# Mutating a minibinder against a Peronosporaceae Tkl protein kinase

The binder covers a largely helical surface of a Tkl protein kinase from Peronosporaceae, where aromatic and aliphatic side chains lie among polar and acidic ones. The 68-residue minibinder meets it mainly through its second and third helices. All structures and binding outcomes here come from computation, not from bench measurements.

Target sequence (possibly a single domain): MTAGVGTRRWMAPEVMMGKRYDTSADIFSFGVVLSELDSHQPPYARVIEFMTSESGEKVTETRLAEMVATGRIRIEFSSKAPAALVNLGLACVNLDSRARPSASEVHYELEKILRKYQKYTL

Starting binder: MSKLEKLKKENEKSKKKRKKNVKIAEKFAKEWKKSNDIEELIKLFVKAAELGIFHEFVRAVVKEAKSQ

Predicted complex (target, then binder):
């Protein structure tokens, strides 16, 4: 992970707002990790680069967190990302914590994604 | 065994299990750090889910990301 990247980028918005933490917050963090795996960049790198080029000023972690919490920005995937991976990641970062998949549902979807990678090597 | 002694035993067993799960998750996170292959990295999450340590592994992965 790069220097200067705060932990807030992986943190669910409700936790940042001081609301009750539960395991649905870990699901949000997992969705953010998926975007990193696919893009090979820190979370939100492209929107940060765009905003920096327009304003000439560094985007603060506080402003970034606010935009995530209000739904103005979301995790980014590469143009080559499989649709199943993108759909899972976006479901995990739902602003409504109750709408996020459970760990069991994530497990099921990840197995489906793995079969897609392995299908052409048998 | 008294009710108090039973509660103490159950609490200690739960703490030991949580410590074991965290240690396993941290070992997985170190293996995660060594890999650049998305398929291998997804397999680690699948295995963590099978072992019942998915949440612990997610937390360990985020922690390892920050330490770099």
């Amino acid at each position: 992970m790069t220097a200067g990247v705060g932990t807030r980028r992986w943190m669910a918005p409700e936790v940042m707002m001081g609301k009750r933490y539960d395991t649905s917050a870990d699901i949000f963090s997992f969705g953010v990790v998926l975007s990193e795996l696919d893009s090979h960049q820190p979370p939100y790198a492209r929107v940060i680069e765009f905003m920096t080029s327009e304003s000439g000023e560094k985007v603060t972690e506080t402003r970034l967190a606010e935009m995530v919490a209000t739904g103005r920005i979301r995790i980014e995937f590469s143009s080559k990302a499989p649709a199943a991976l993108v759909n899972l990641g976006l479901a995990c970062v739902n602003l409504d914590s109750r709408a996020r998949p459970s760990a069991s549902e994530v497990h099921y979807e990840l197995e489906k994604i793995l079969r897609k990678y392995q299908k052409y090597t048998l | 065994m008294s009710k108090l002694e039973k509660l103490k035993k159950e609490n200690e067993k739960s703490k030991k299990k949580r410590k074991k799960n965290v240690k396993i998750a941290e070992k997985f996170a170190k293996e995660w750090k060594k890999s650049n292959d998305i398929e291998e990295l997804i397999k680690l999450f699948v295995k963590a889910a099978e072992l019942g340590i998915f949440h612990e592994f997610v937390r360990a992965v985020v922690k390892e990301a920050k330490s770099q």

Mutations are in the binder. Each mutant is made from, and compared with, the parent, meaning the best design so far.

## E39D/A49L

My read on E39D/A49L is a large loss in predicted affinity. In helix 2, Glu39 rests against target Tyr117, while the shorter Asp only grazes target Leu114, Tyr120 and Thr121. Leu49 keeps alanine's contact with target His107 and adds Ala103. Lost reach at 39 or an awkward fit at 49 could be responsible.

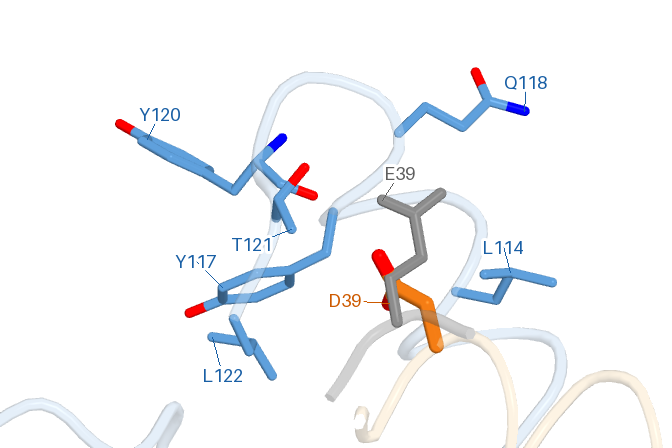
E39D near target Leu114, Tyr117 and Tyr120, with the old side chain gray, the new one orange and target residues blue. Throughout, dashed lines are the polar contacts of just the one model drawn; the description keeps to bonds found in a majority of the models.

## V46K/V61L

Against the target, V46K/V61L makes for a much worse predicted binder. In the parent, Val46 touches target Leu110 and Glu111, and Val61 in helix 3 touches target Val33. The mutant cannot be placed reliably, so its contacts are unknown. A charge beside Leu110 or extra bulk beside Val33 may be costly.

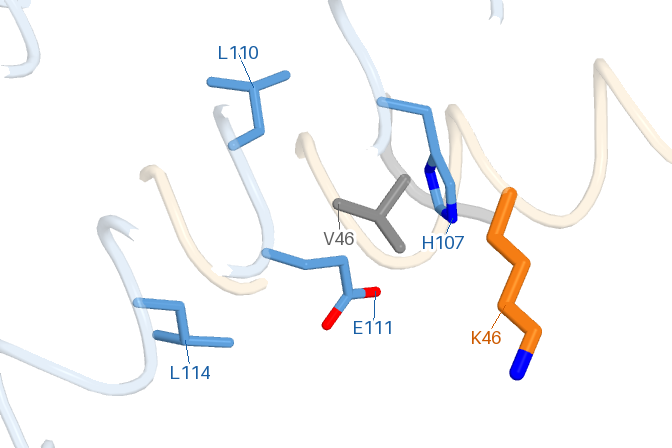
V46K with target His107, Leu110, Glu111 and Leu114.

## K43D/V58L

The K43D/V58L variant is predicted to bind far less strongly. Asp43 retains lysine's contact with target Leu114. Leu58 stays on target Phe30 but trades Ser29 for Asp26, and binder Phe45 shifts from target Val33 to Leu110. I suspect leucine crowds the space valine fills, though the charge reversal may contribute.

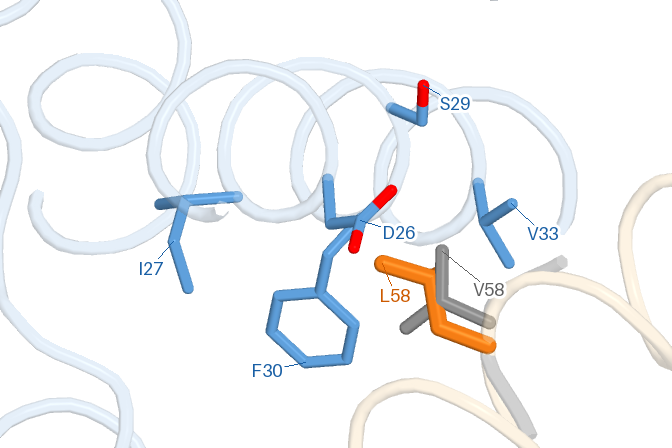
V58L with target Asp26, Ser29 and Phe30.

## L41W/F54L

Predicted binding after L41W/F54L is worse than the parent's. Trp41 keeps the contact with target Leu37 and adds His40. Phe54, in helix 3, spans target Ile27, Phe30, Ala103 and Val106, whereas leucine reaches only the last two. Losing the ring probably leaves this hydrophobic patch underfilled, although tryptophan's effect is not separable.

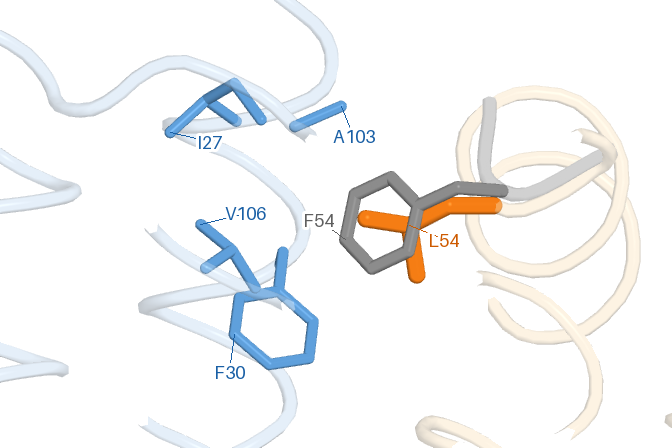
F54L with target Ile27, Phe30, Ala103 and Val106.

## I38S/F54M

On a quick pass, I38S/F54M seems to hurt predicted binding badly. Serine replaces an isoleucine lying against target Leu37 and Tyr117, and flexible methionine replaces the Phe54 ring. No dependable bound arrangement emerges, so weakened hydrophobic packing is only an inference.

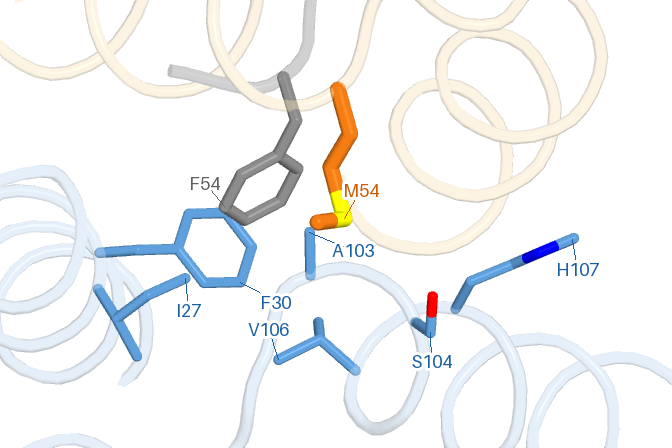
F54M with target Ile27, Phe30, Ala103 and Val106.

## F45A/F54V

I read F45A/F54V as a large drop in computed affinity. Phe45 in helix 2 covers target Phe30 and Val33, but alanine merely brushes Leu110. Val54 retains only target Ala103. Neighboring contacts rearrange, apparently without replacing the surface the two rings bury.

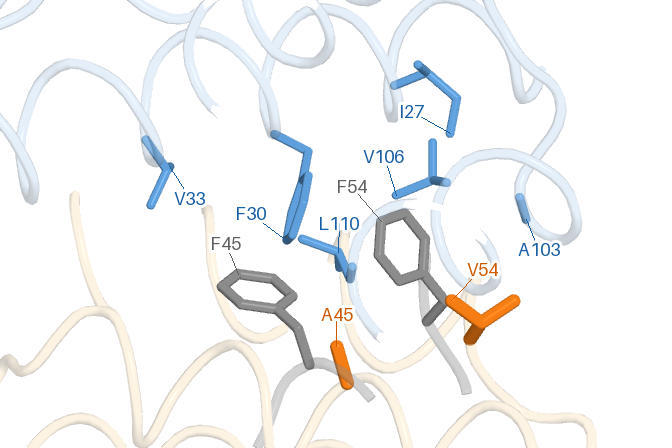
F54V and F45A with target Phe30, Val33, Ala103 and Leu110.

## K43I

K43I makes for an essentially unchanged binder in the prediction. Isoleucine touches target Leu114 as lysine does, suggesting that the positive charge is dispensable. Binder Arg59 loses its hydrogen bond to target Tyr21, and Phe45 again moves from target Val33 to Leu110, so that shift alone need not be harmful.

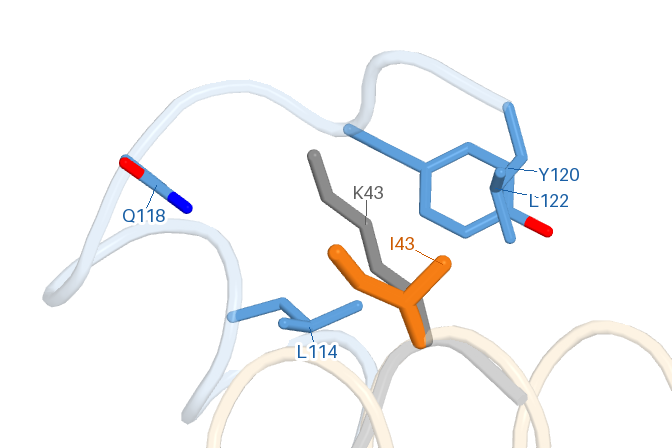
K43I with target Leu114, Gln118 and Tyr120.

## F45Y

The F45Y variant is predicted to bind less strongly. Tyrosine meets the same target residues, Phe30 and Val33, so the contacts offer no explanation. Its hydroxyl may give up water in nonpolar surroundings without finding a hydrogen-bond partner.

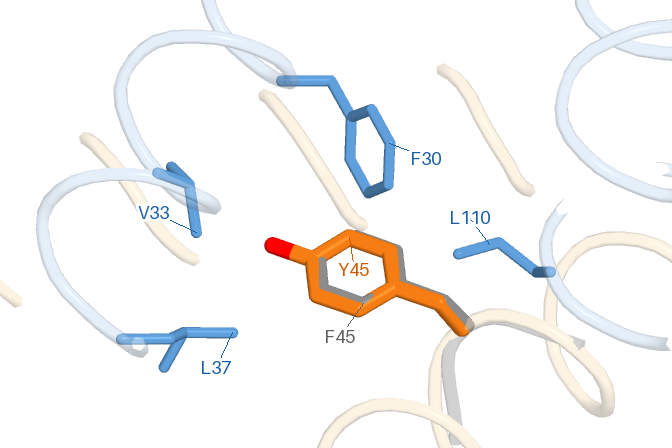
F45Y with target Phe30, Val33, Leu37 and Leu110.

## K66A

Binding after K66A is predicted to be better than the parent's. Near the end of helix 3, Lys66 touches only target Thr7, while alanine also meets Gly6 and Trp10. A small, helix-favoring residue plausibly lets the helix settle closer. This mutant becomes the parent.

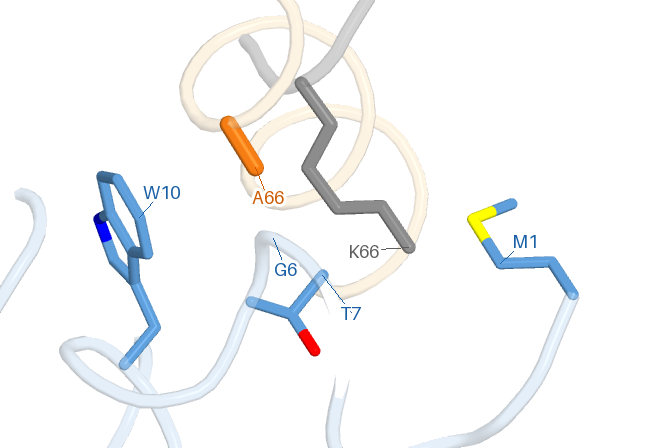
K66A with target Gly6, Thr7 and Trp10.

## W32M/A49I

At first look, W32M/A49I seems to help predicted binding. Met32 in helix 1 keeps tryptophan's contact with target Leu37. Ile49 extends from target His107 to Val106, and binder Glu50 gains a hydrogen bond to His107, while Ile42 loses target Tyr117. Isoleucine's branching may fit better than leucine's does, but neither is tested alone. Both mutations carry forward.

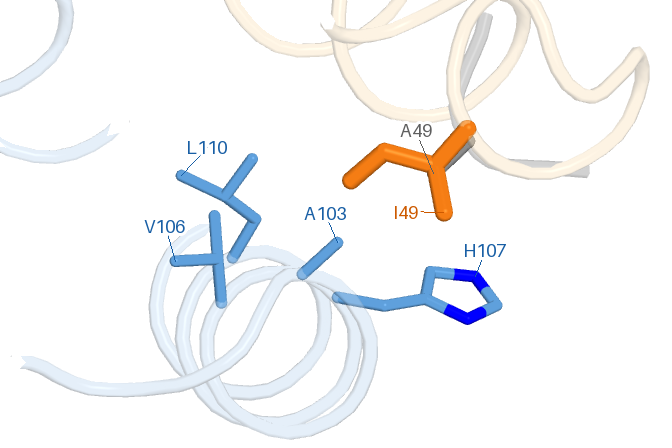
A49I with target Val106, His107 and Leu110.

## N11S/I38P

My read on N11S/I38P is no real difference in predicted affinity. Position 11 in helix 1 has no lasting target contact with either residue. Ile38 meets target Leu37, Asp38 and Tyr117, while proline only skims Leu37 and Tyr117. This packing looks dispensable, which points toward F54M as the trouble in I38S/F54M.

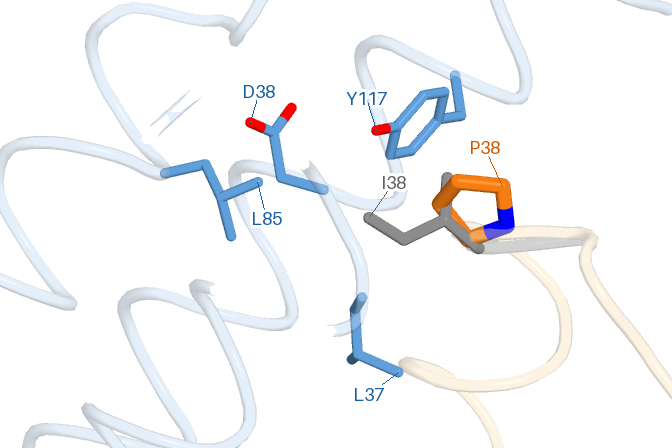
I38P with target Leu37, Asp38 and Tyr117.

## K43E/A65L

Against this target, K43E/A65L makes for a binder of about equal predicted strength. Glu43 still touches target Leu114, and Leu65 adds target Val33 and Glu36 to alanine's contact with Trp10. The extra contacts bring no net benefit. Tolerance of an acid at 43 also makes V58L the likelier problem in K43D/V58L.

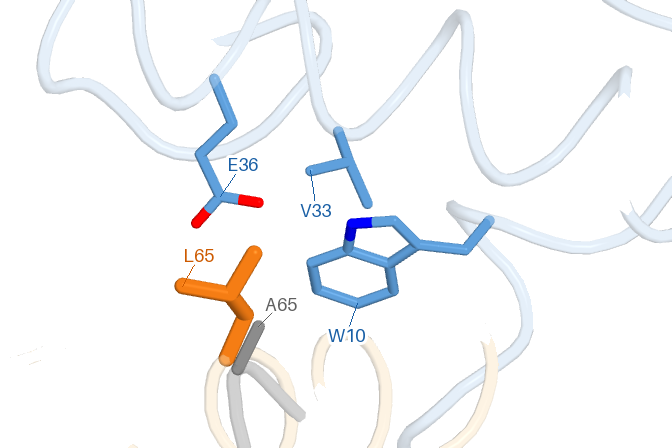
A65L with target Trp10, Val33 and Glu36.

## S14A/H55G

The S14A/H55G variant is expected to bind about as strongly as the parent. Neither residue at 14 engages the target steadily. His55 touches target Thr23 and hydrogen-bonds to Asp26, whereas glycine hardly reaches Asp26. Binder Phe54 also loses target Ala103 and Val106. The contacts do not explain why this costs so little.

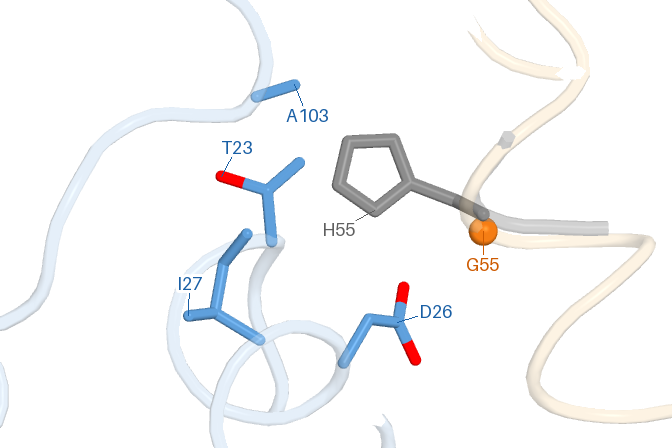
H55G with target Thr23, Asp26 and Ile27.

## V46I

Predicted binding after V46I is on par with the parent's. Valine here touches target Leu110, and isoleucine adds His107 and Glu111. The site seems to have room for another methylene without rewarding it.

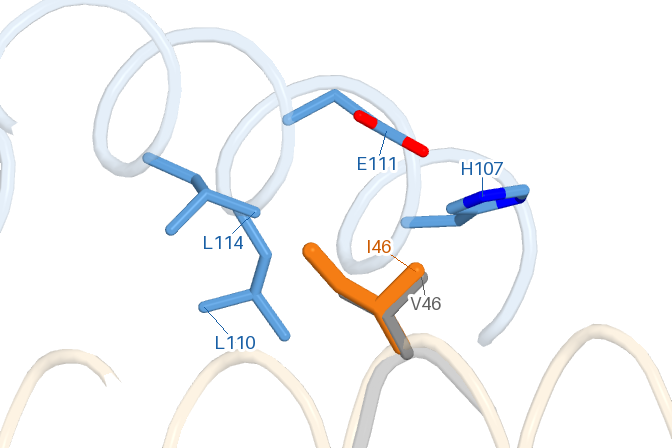
V46I with target His107, Leu110 and Glu111.

## M1Q/L41K

A quick look at M1Q/L41K suggests improved predicted binding. Neither terminal residue holds a target contact. Lys41 lies against target Leu37 as leucine does, while binder Met32 loses that contact. Lysine's hydrocarbon stem could preserve packing while its charge stays solvated, but the contacts do not account for the gain or assign it. The pair enters the parent.

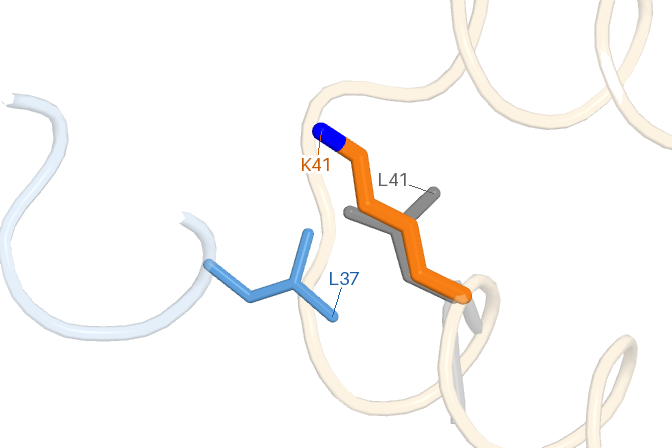
L41K with target Leu37.

## F54Y/V58I

I read F54Y/V58I as a loss in modelled affinity. Tyr54 keeps target Ile27 and Phe30 but exchanges Ala103 and Val106 for Asp26. Ile58 retains target Phe30 and loses Ser29, and binder Arg59 loses its hydrogen bond to target Tyr21. The added hydroxyl, the added bulk or both may unseat helix 3.

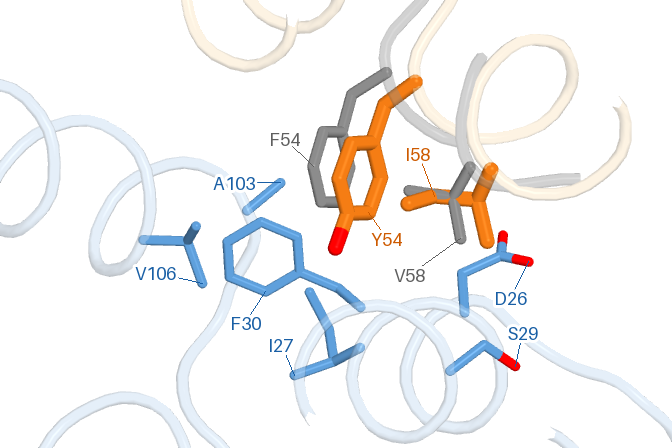
F54Y and V58I with target Asp26, Ile27, Ser29 and Phe30.

## K19L

K19L leaves the predicted strength of the binder about the same. This helix 1 position makes no sustained target contact as lysine or leucine, so added hydrophobicity has nothing to meet. The Arg59 hydrogen bond to target Tyr21 disappears without evident cost.

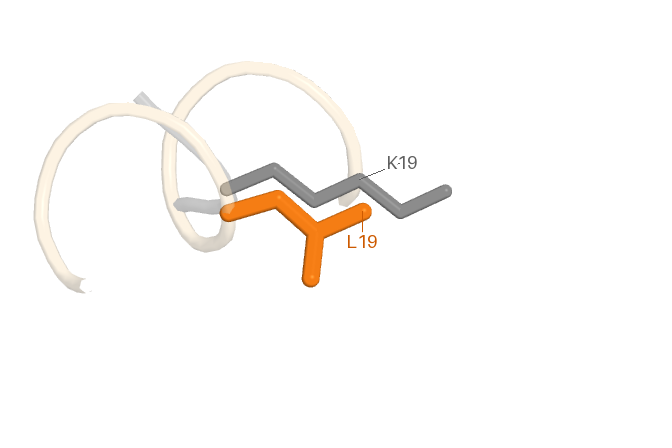
K19L, with no target residue near enough to draw.

## The resulting design

The best design carries M1Q/W32M/L41K/A49I/K66A. It is predicted to bind far better than the starting binder, with a confidently modelled interface.

Final binder: QSKLEKLKKENEKSKKKRKKNVKIAEKFAKEMKKSNDIEEKIKLFVKAIELGIFHEFVRAVVKEAASQ

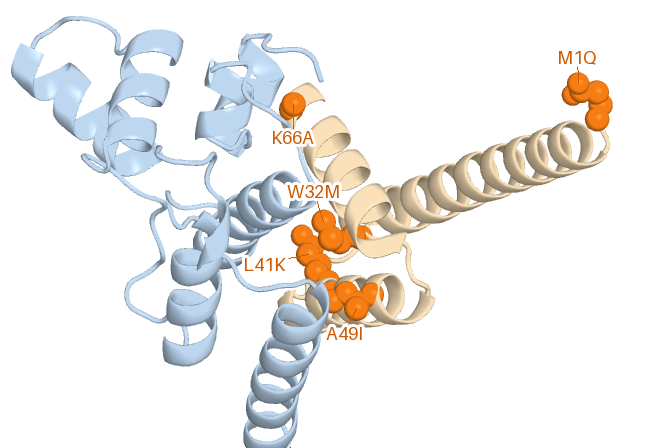
The final complex, with the target pale blue, the binder pale orange and side chains that differ from the start as orange spheres.

## What this target wants

The predictions favor a hydrophobic center built around target Phe30. Binder Phe45 covers that residue and Val33, Phe54 bridges it to Ile27, Ala103 and Val106, and Val58 fits against it and Ser29. Tyrosine at 45 is unfavorable by itself. Every mutant replacing Phe54 or enlarging Val58 also fares worse, though each carries a second mutation.

Around this center, the predictions favor valine or isoleucine at 46 against target Leu110, and small alanine at 66 against target Gly6, Thr7 and Trp10. Ile49, Met32 and Lys41 belong to favorable pairs, so their individual worth is uncertain. Binder Arg59 keeps a salt bridge to target Asp26, but is never itself mutated.

Positions 38, 43, 55 and 65 each accept some substitution with little predicted change. The things to avoid are shrinking or hydroxylating the central rings, crowding position 58 and, more tentatively, the E39D/A49L and V46K/V61L combinations.